# Reading a nanobody interface one substitution at a time

The target is a DUF3081 family protein from Ferrimonas, and the binder is a nanobody. Every structure and outcome here is computed: what the text gives is the model's forecast of how binding shifts, and no experiment has tested it.

Target sequence: MKNRLDVRMALRICDKTTRYGEKAGESYHLHGVTVEPLVDGYSVAVQDAQSKLLLQFHNRYQLDSEDEQAMTQFLQRLEWIDQHY

Starting nanobody sequence: EVQLLESGGGLVQPGGSLRLSCAASGRTSSNYAMGWFRQAPGKGREFVATIRLSDGSTYYGDSVKGRFTISRDNSKNTAYLQMNSLRAEDTAVYYCAASPISILDPNKDFLYPYWGQGTQVTVSS

Modelled complex:
């Protein structure tokens, strides 16, 4: 699963979601994706209803999904945002 | 993969100047933004300045506009922060940061995966 993620794309999603998305509290929402900077000041969560990507310090990440189809749909949603925003 | 090393910190009187340097090593051709954040004792991390490498654009935090200037020497993979008219409230540890993307919103620290260890700047009478 980890090798399916382009970390630079994930950072671009965070950048675009915080710039173009709707802010609610500490979270930003864009096209079904939620970006939430965490209190440690280095980590950020990127998620949809079924998948959660945790971006951490020095390009480390954890990616959890309910199943393979959820993972694929999540990554496709991120790619769509990257291409259209 | 990218390592950042700050230098140039120190003790200075109010109204004085300092120049910080941040040398990048490793896969520096993948850096698309370089900048500075700072953290004073008991406070959160504050955006200071960023230079976007794709077009040379510079961005500054409101508290340092007009007093600080960020620049880069591409031949040395080094960013500089010229700090003039220093004040006591500028006392902090200054961190160099870098990102592999051309950042649209440069004041968000989570967009910078690479960080230096910090250099202390103290402004005191």
């Amino acid at each position: 699963m980890k090798n399916r993620l382009d970390v630079r794309m994930a950072l671009r999603i965070c950048d675009k979601t915080t710039r173009y998305g709707e802010k609610a509290g500490e979270s930003y929402h864009l096209h079904g994706v939620t970006v939430e900077p965490l209190v440690d000041g280095y980590s950020v969560a990127v998620q949809d209803a079924q998948s959660k990507l945790l971006l951490q310090f020095h390009n480390r990440y954890q990616l959890d999904s309910e199943d393979e189809q959820a993972m694929t749909q999540f990554l496709q949603r991120l790619e769509w945002i990257d291409q259209h925003y | 993969e990218v390592q950042l090393l700050e230098s140039g910190g120190g003790l200075v009187q109010p109204g004085g100047s300092l120049r910080l340097s941040c040398a990048a090593s490793g896969r520096t051709s993948s850096n698309y933004a370089m900048g500075w954040f700072r953290q004073a004792p008991g406070k959160g991390r504050e955006f200071v300045a960023t230079i976007r490498l794709s077009d040379g654009s510079t961005y500054y935090g409101d508290s340092v506009k007009g007093r600080f200037t960020i620049s880069r020497d591409n031949s040395k993979n080094t960013a500089y922060l010229q700090m003039n008219s220093l004040r006591a409230e500028d006392t902090a540890v200054y961190y160099c940061a870098a990102s592999p993307i051309s950042i649209l919103d440069p004041n968000k620290d989570f967009l910078y995966p690479y960080w230096g260890q910090g250099t202390q700047v103290t402004v005191s009478s």

Residues are numbered sequentially along each chain, not by an antibody scheme.

## The site

The target offers a helix carrying Arg8, Leu11, Arg12, Cys14, Asp15, Thr18 and Arg19, with Tyr20 close by. Beside it lie strand residues Pro37, Val44 and Phe57 and loop residues Gly41, Tyr42, His58 and Asn59. It is a greasy strip edged with charge. The nanobody covers it mainly with its long third loop, CDR3, which supplies every binder position changed below. Each step is compared with the parent sequence, the best design so far.

## Histidine in place of Ile103, glutamate in place of Leu104

In the starting design, Ile103 only grazes the target's Asp15. Leu104 does more: its backbone hydrogen-bonds to Asp15, and its side chain rests against Asp15, Arg19 and Tyr20. Can this spot accept two more polar side chains?

The predicted effect is strongly negative, and the parent sequence stays. The model gives no reliable placement for the pair, so new contacts can't be read. Glutamate probably suits the spot poorly because it brings negative charge near Asp15, but histidine's share is unknown.

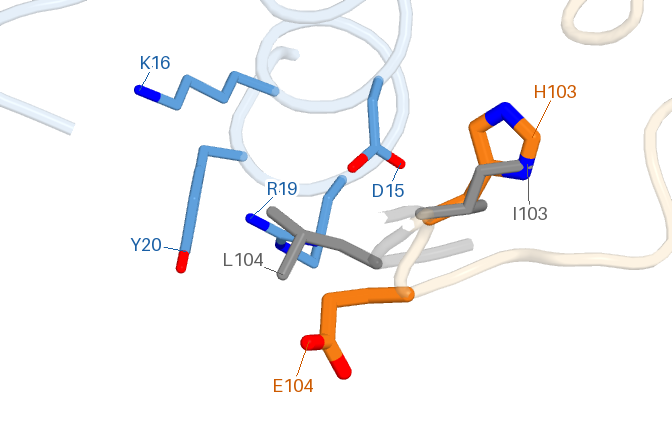
Close-up of glutamate in place of Leu104 and histidine in place of Ile103 (old side chains gray, new ones orange), with the target's Asp15, Lys16, Arg19 and Tyr20 in blue. In every panel, a dashed line is a polar contact in that particular model; the text counts only contacts that most of the models share.

## Proline in place of Asn107, phenylalanine in place of Leu111

Asn107 has no steady contact with the target, while Leu111 packs against the target's Cys14 and Asp15. Does a larger greasy side chain at 111, with a stiffer residue at 107, improve the fit?

This variant is far less likely to bind, by the model, and is not kept. Its pose is too uncertain to interpret. Phenylalanine may be too bulky for leucine's place, though proline could equally be to blame.

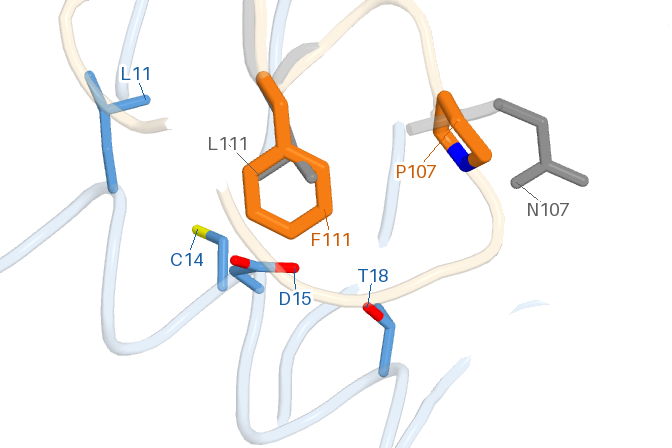
Close-up of phenylalanine in place of Leu111 and proline in place of Asn107, laid onto the earlier design's pose, with the target's Leu11, Cys14, Asp15 and Thr18.

## Tyrosine in place of Phe110, tryptophan in place of Leu111

Phe110 is buried against the target's Cys14, Thr18, Pro37 and Val44, and its neighbor Leu111 covers Cys14 and Asp15. What if both stay aromatic, but one gains a hydroxyl and the other much more bulk?

The pair is predicted to destabilize the complex severely, so the parent sequence is unchanged. No dependable contacts emerge. Added size in a close-packed region is a plausible cause, but the two substitutions can't be separated.

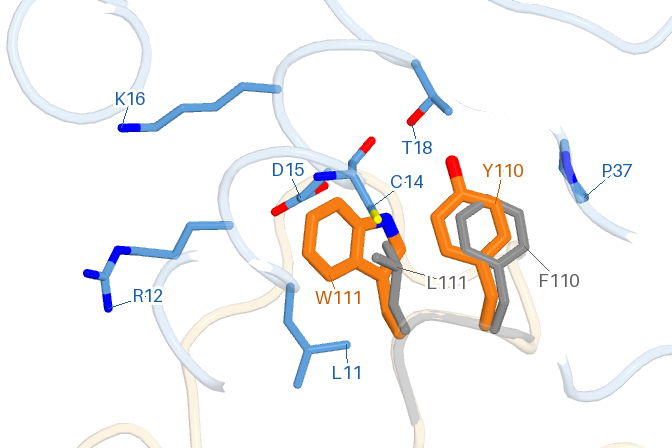
Close-up of tyrosine in place of Phe110 and tryptophan in place of Leu111, laid onto the earlier design's pose, with target residues including Leu11, Cys14, Asp15, Thr18 and Pro37.

## Lysine in place of Ile101

Ile101 lies across the target's Arg8, Leu11, Arg12 and Asp15. Could lysine exploit the acidic Asp15?

By the model, the result is a much weaker binder, and isoleucine stays. The lysine has no trustworthy position. Two arginines surround this spot, so a third positive charge is likely to be repelled, while the greasy cover over Leu11 is lost.

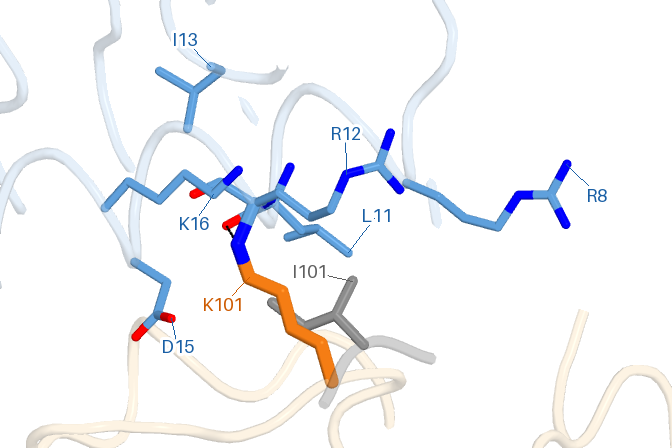
Close-up of lysine in place of Ile101, with the target's Arg8, Leu11, Arg12, Ile13, Asp15 and Lys16.

## Leucine in place of Lys108

Lys108 hydrogen-bonds to the target's Tyr28. What does the interface lose if that polar, charged side chain becomes a greasy one?

A great deal, it seems: the variant is far inferior by the score and is set aside. Its modelled pose is unreliable. Leucine can't replace the side-chain hydrogen bond, yet losing one such bond doesn't clearly explain so large a drop.

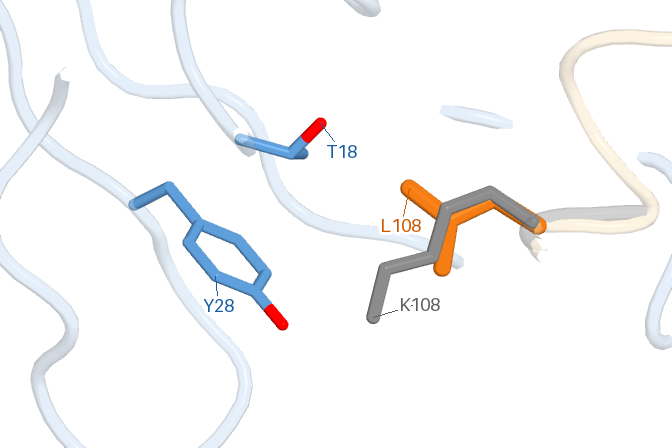
Close-up of leucine in place of Lys108, laid onto the earlier design's pose, with the target's Thr18 and Tyr28.

## Serine in place of Pro100

Pro100 sits against the target's Arg8 and Leu11. Would a small polar residue serve as well?

The substitution is expected to give a much weaker binder, so proline remains. Where serine would settle is unclear. It offers less nonpolar surface to Leu11 and lacks proline's rigidity, and either could matter.

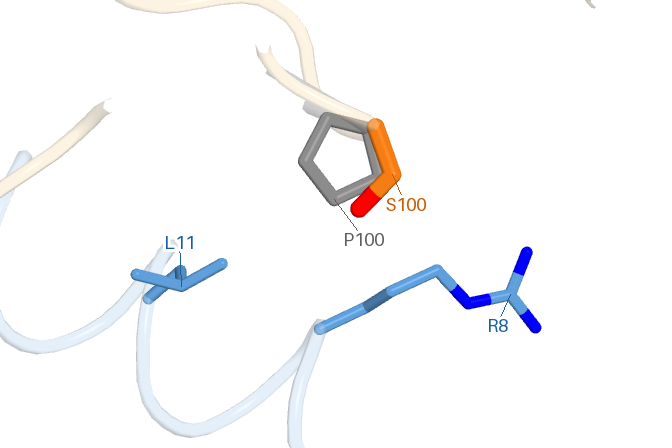
Close-up of serine in place of Pro100, laid onto the earlier design's pose, with the target's Arg8 and Leu11.

## Glutamate in place of Asp109

Asp109 makes only slight contact with the target's Gly41. Does the same charge on a longer side chain reach anything new?

The predicted effect is close to nil, and the parent sequence is retained. Glutamate touches Gly41 just as lightly. Elsewhere, the binder's Arg45 loses its hydrogen bond to the backbone of Gly41. Keeping the charge while adding length seems to bring no useful partner.

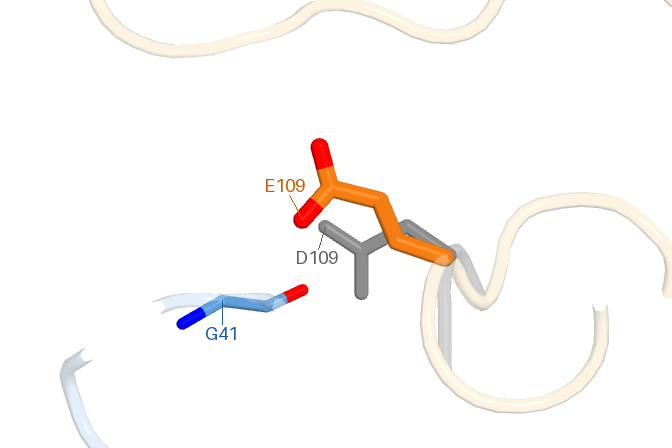
Close-up of glutamate in place of Asp109, with the target's Gly41.

## Arginine in place of Leu104, alanine in place of Phe110

Leu104 still packs on the target's Asp15, Arg19 and Tyr20, and Phe110 still fills the space among Cys14, Thr18, Pro37 and Val44. Can an attraction to Asp15 pay for a much smaller residue at 110?

It can't, by the model: the pair is far less likely to bind and goes no further. There is no pose worth interpreting. Alanine leaves much of the phenylalanine's contact surface empty, a likely contributor, though arginine's part stays unresolved.

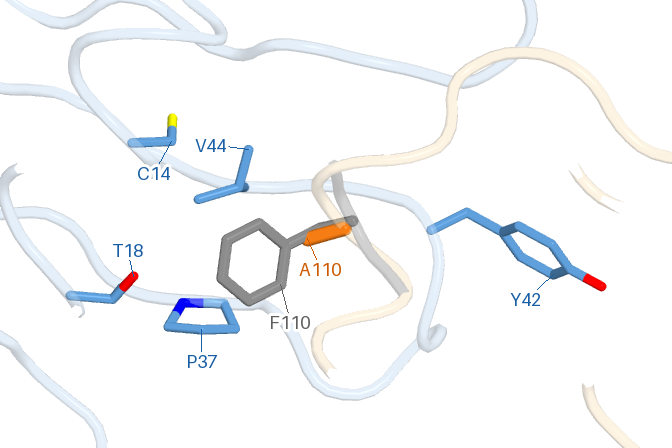
Close-up of alanine in place of Phe110, laid onto the earlier design's pose, with the target's Cys14, Thr18, Pro37, Tyr42 and Val44.

## Lysine in place of Pro100, leucine in place of Phe110

Here Pro100, which touches the target's Arg8 and Leu11, changes together with Phe110, which touches Cys14, Thr18, Pro37 and Val44. Is a greasy but non-aromatic residue enough at 110, with a charge at 100?

The complex is predicted to be strongly destabilized, and neither substitution is carried forward. The new contacts remain undefined. Lysine near Arg8 invites repulsion between like charges, so leucine can't be judged on its own.

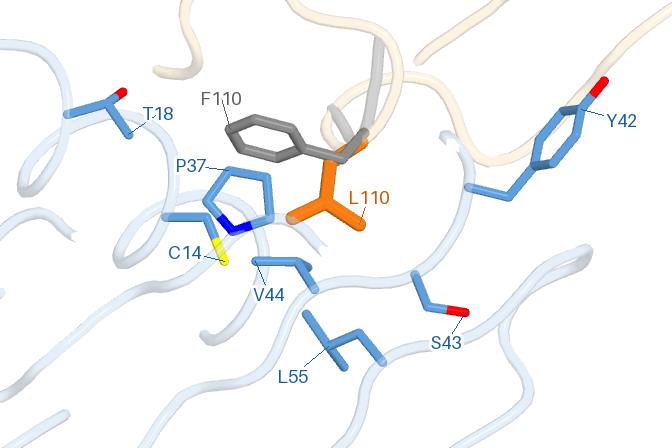
Close-up of leucine in place of Phe110, laid onto the earlier design's pose, with target residues including Cys14, Thr18, Pro37, Tyr42 and Val44.

## Asparagine in place of Leu111

Leu111 covers the target's Cys14 and Asp15. What happens when it is replaced, alone, by a polar residue of similar size?

The model expects a far weaker binder, and leucine stays. It proposes no firm position for asparagine. Since size barely changes, the loss of greasy character is the likelier problem.

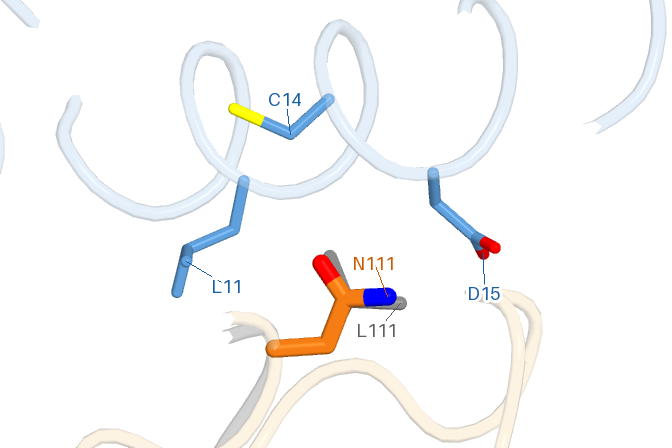
Close-up of asparagine in place of Leu111, laid onto the earlier design's pose, with the target's Leu11, Cys14 and Asp15.

## Threonine in place of Ile101, glycine in place of Leu104

Ile101 spans the target's Arg8, Leu11, Arg12 and Asp15, while Leu104 packs on Asp15, Arg19 and Tyr20. How much can be trimmed from these two side chains?

Not this much: the predicted effect is heavily negative, and the parent sequence holds. The pose can't be relied on. Both substitutions remove nonpolar surface, which probably hurts, but their shares can't be divided.

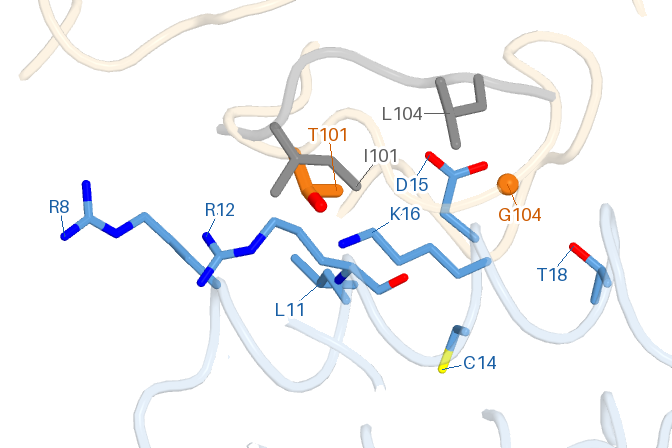
Close-up of threonine in place of Ile101 and glycine in place of Leu104, laid onto the earlier design's pose, with target residues including Arg8, Leu11, Arg12, Cys14 and Asp15.

## Serine in place of Leu104

Now position 104 changes alone. Leucine gives a backbone hydrogen bond to the target's Asp15 and packing on Asp15, Arg19 and Tyr20. Can serine make up for that packing with a polar contact?

Only in part, since the variant is predicted to be a weaker binder and is dropped. Serine keeps the backbone hydrogen bond and adds one from its side chain to Asp15, but the packing on Arg19 and Tyr20 disappears. That lost surface likely outweighs the gain.

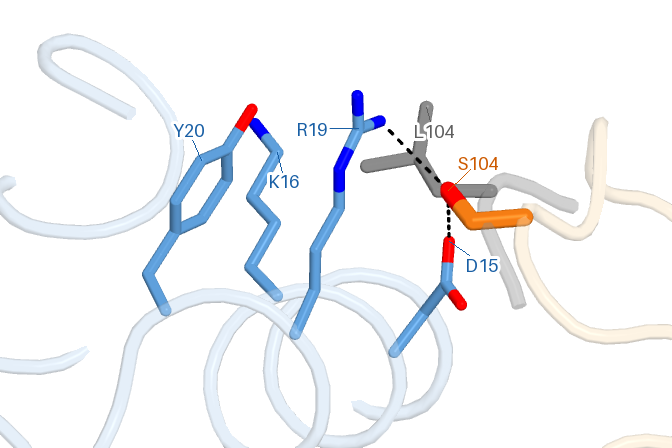
Close-up of serine in place of Leu104, with the target's Asp15, Lys16, Arg19 and Tyr20.

## Proline in place of Ile103

Ile103 merely brushes the target's Asp15. Could a rigid residue help where there is little contact to lose?

The predicted effect is positive, and proline at 103 enters the parent sequence. Proline touches Asp15 no more than isoleucine does. The change shows up nearby: the binder's Asp105 now forms a salt bridge with the target's Arg19, though it also sits near the like-charged Asp15, and Ile101 no longer packs on Asp15. Proline may help by restricting the loop, but the contacts don't prove it.

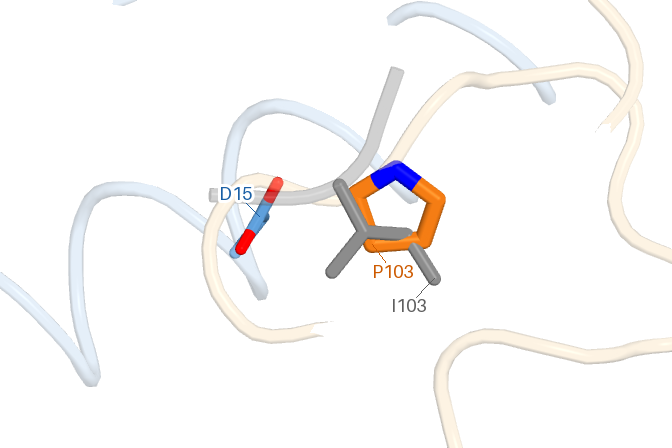
Close-up of proline in place of Ile103, with the target's Asp15.

## Leucine in place of Lys108, threonine in place of Asp109

With Pro103 present, Lys108 has no steady contact with the target, and Asp109 packs on Gly41. Does leucine at 108 fare differently here, accompanied by threonine at 109?

It does: the pair is more likely to bind, by the model, and both substitutions join Pro103 in the parent sequence. Leu108 lightly touches the target's Thr18. Thr109 hydrogen-bonds through its side chain to the backbone of Gly41 and packs on Tyr42, which Phe110 now also reaches, while Arg45 loses its bond to Gly41. Threonine's mix of polar and nonpolar surface suits these contacts, but the gain belongs to the pair.

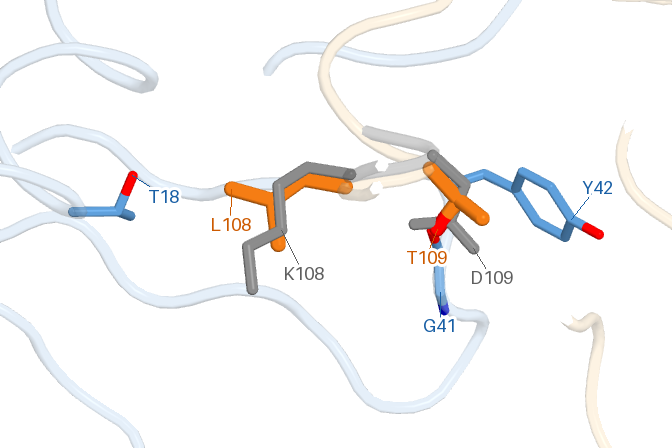
Close-up of threonine in place of Asp109 and leucine in place of Lys108, with the target's Thr18, Gly41 and Tyr42.

## Lysine in place of Asp105

Asp105 hydrogen-bonds to the target's Asp15 through its backbone and forms a salt bridge with Arg19, despite sitting near Asp15's matching charge. Would reversing its charge be an improvement?

The substitution is inferior by the score, so aspartate stays. Lysine keeps the backbone bond and lies against Arg19, and Leu108 packs more fully on Thr18. Still, the salt bridge is gone and two positive charges now meet, a probable cost.

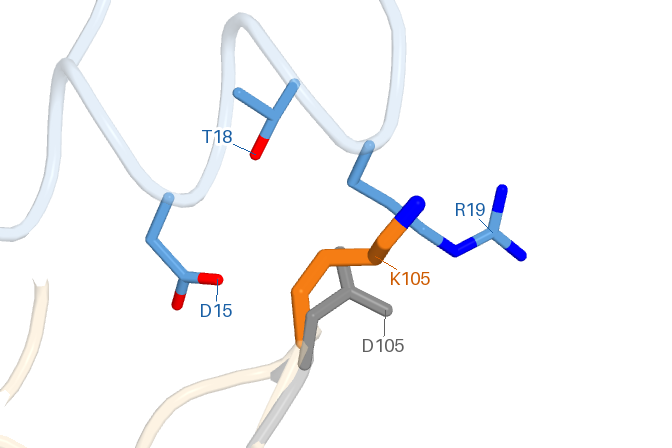
Close-up of lysine in place of Asp105, with the target's Asp15, Thr18 and Arg19.

## Valine in place of Pro100, isoleucine in place of Pro113

Pro100 packs on the target's Arg8 and Leu11. Pro113 also packs on Leu11, and its backbone hydrogen-bonds with that of His58. Can other greasy residues replace these two prolines?

The model predicts a much weaker binder, and both prolines remain. The variant's contacts can't be assigned. Because nonpolar character is kept, the prolines' shape or rigidity may matter, at one position or both.

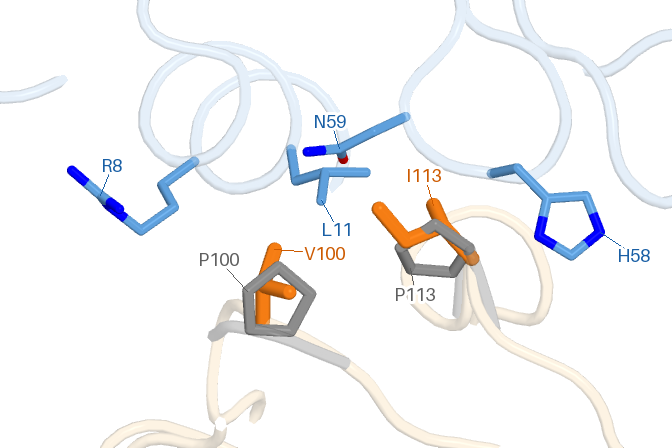
Close-up of isoleucine in place of Pro113 and valine in place of Pro100, laid onto the earlier design's pose, with the target's Arg8, Leu11, His58 and Asn59.

## Proline in place of Thr109, glycine in place of Leu111

Thr109 bonds to the backbone of the target's Gly41 and packs on Tyr42, and Leu111 packs on Cys14 and Asp15. Does the loop tolerate losing both side chains?

The outcome is a large predicted destabilization, and the parent sequence stands. No settled pose remains to examine. Proline can't repeat threonine's side-chain hydrogen bond, and glycine has no side chain to cover Cys14, so either could contribute.

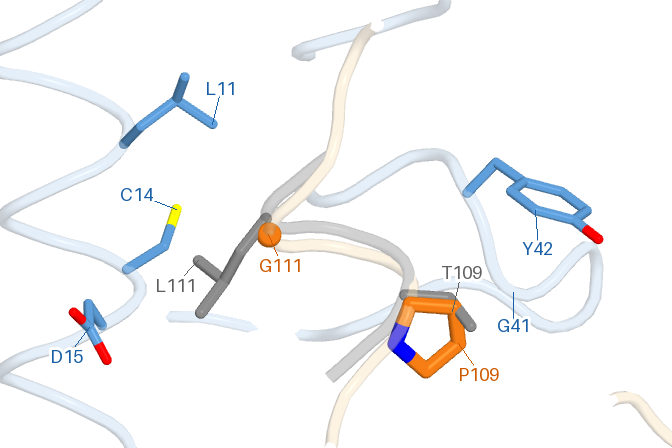
Close-up of proline in place of Thr109 and glycine in place of Leu111, laid onto the earlier design's pose, with the target's Leu11, Cys14, Asp15, Gly41 and Tyr42.

## Asparagine in place of Asp105

Asp105 pairs with the target's Arg19 but sits near Asp15. What if its charge is removed rather than reversed?

The predicted binding is essentially unchanged, so aspartate is kept. Asparagine retains the backbone bond to Asp15, adds side-chain hydrogen bonds to Asp15 and Thr18, and packs on Arg19. These contacts, plus relief from the like charge, may roughly offset the lost salt bridge.

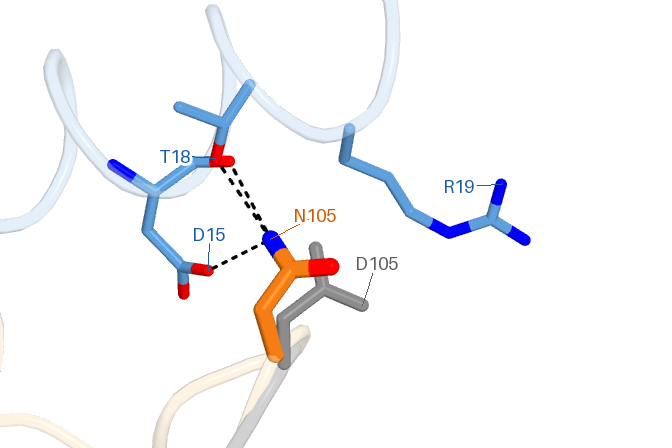
Close-up of asparagine in place of Asp105, with the target's Asp15, Thr18 and Arg19.

## The design that comes out ahead

The best design carries proline at 103, leucine at 108 and threonine at 109. It is predicted to bind better than the starting nanobody, with moderate confidence in its modelled interface.

Final nanobody sequence: EVQLLESGGGLVQPGGSLRLSCAASGRTSSNYAMGWFRQAPGKGREFVATIRLSDGSTYYGDSVKGRFTISRDNSKNTAYLQMNSLRAEDTAVYYCAASPISPLDPNLTFLYPYWGQGTQVTVSS

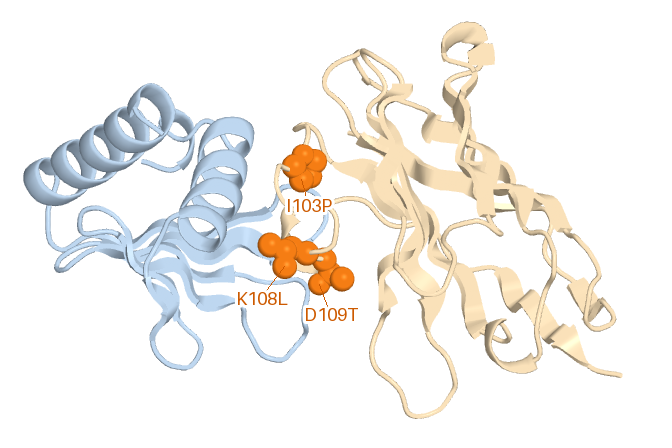
The whole final complex, target in pale blue and binder in pale orange, with the side chains that differ from the start as orange spheres.

## What this target wants from a binder

The predictions favor a greasy core on CDR3. Leu111 should stay leucine: asparagine fails there alone, and larger or smaller residues fail in combinations. Phe110 fills the pocket around Cys14, Pro37 and Val44, and no replacement succeeds, though each was tried with a partner. Ile101 should stay nonpolar near Arg8 and Arg12, where lysine does badly. Leu104 is worth keeping for its packing on Arg19 and Tyr20, which serine can't replace.

Proline is favored at 100, where serine alone fails, and probably at 113, tested only alongside another change. At 103 it helps despite little contact. Position 105 accepts aspartate or asparagine beside Arg19, but not lysine. At 109, threonine suits Gly41 and Tyr42, while leucine at 108 looks favorable only in the company of Thr109 and Pro103.

What to avoid, then, is polar or charged replacement within the greasy core, added positive charge near the target's arginines, and the assumption that a substitution will behave the same way in every background.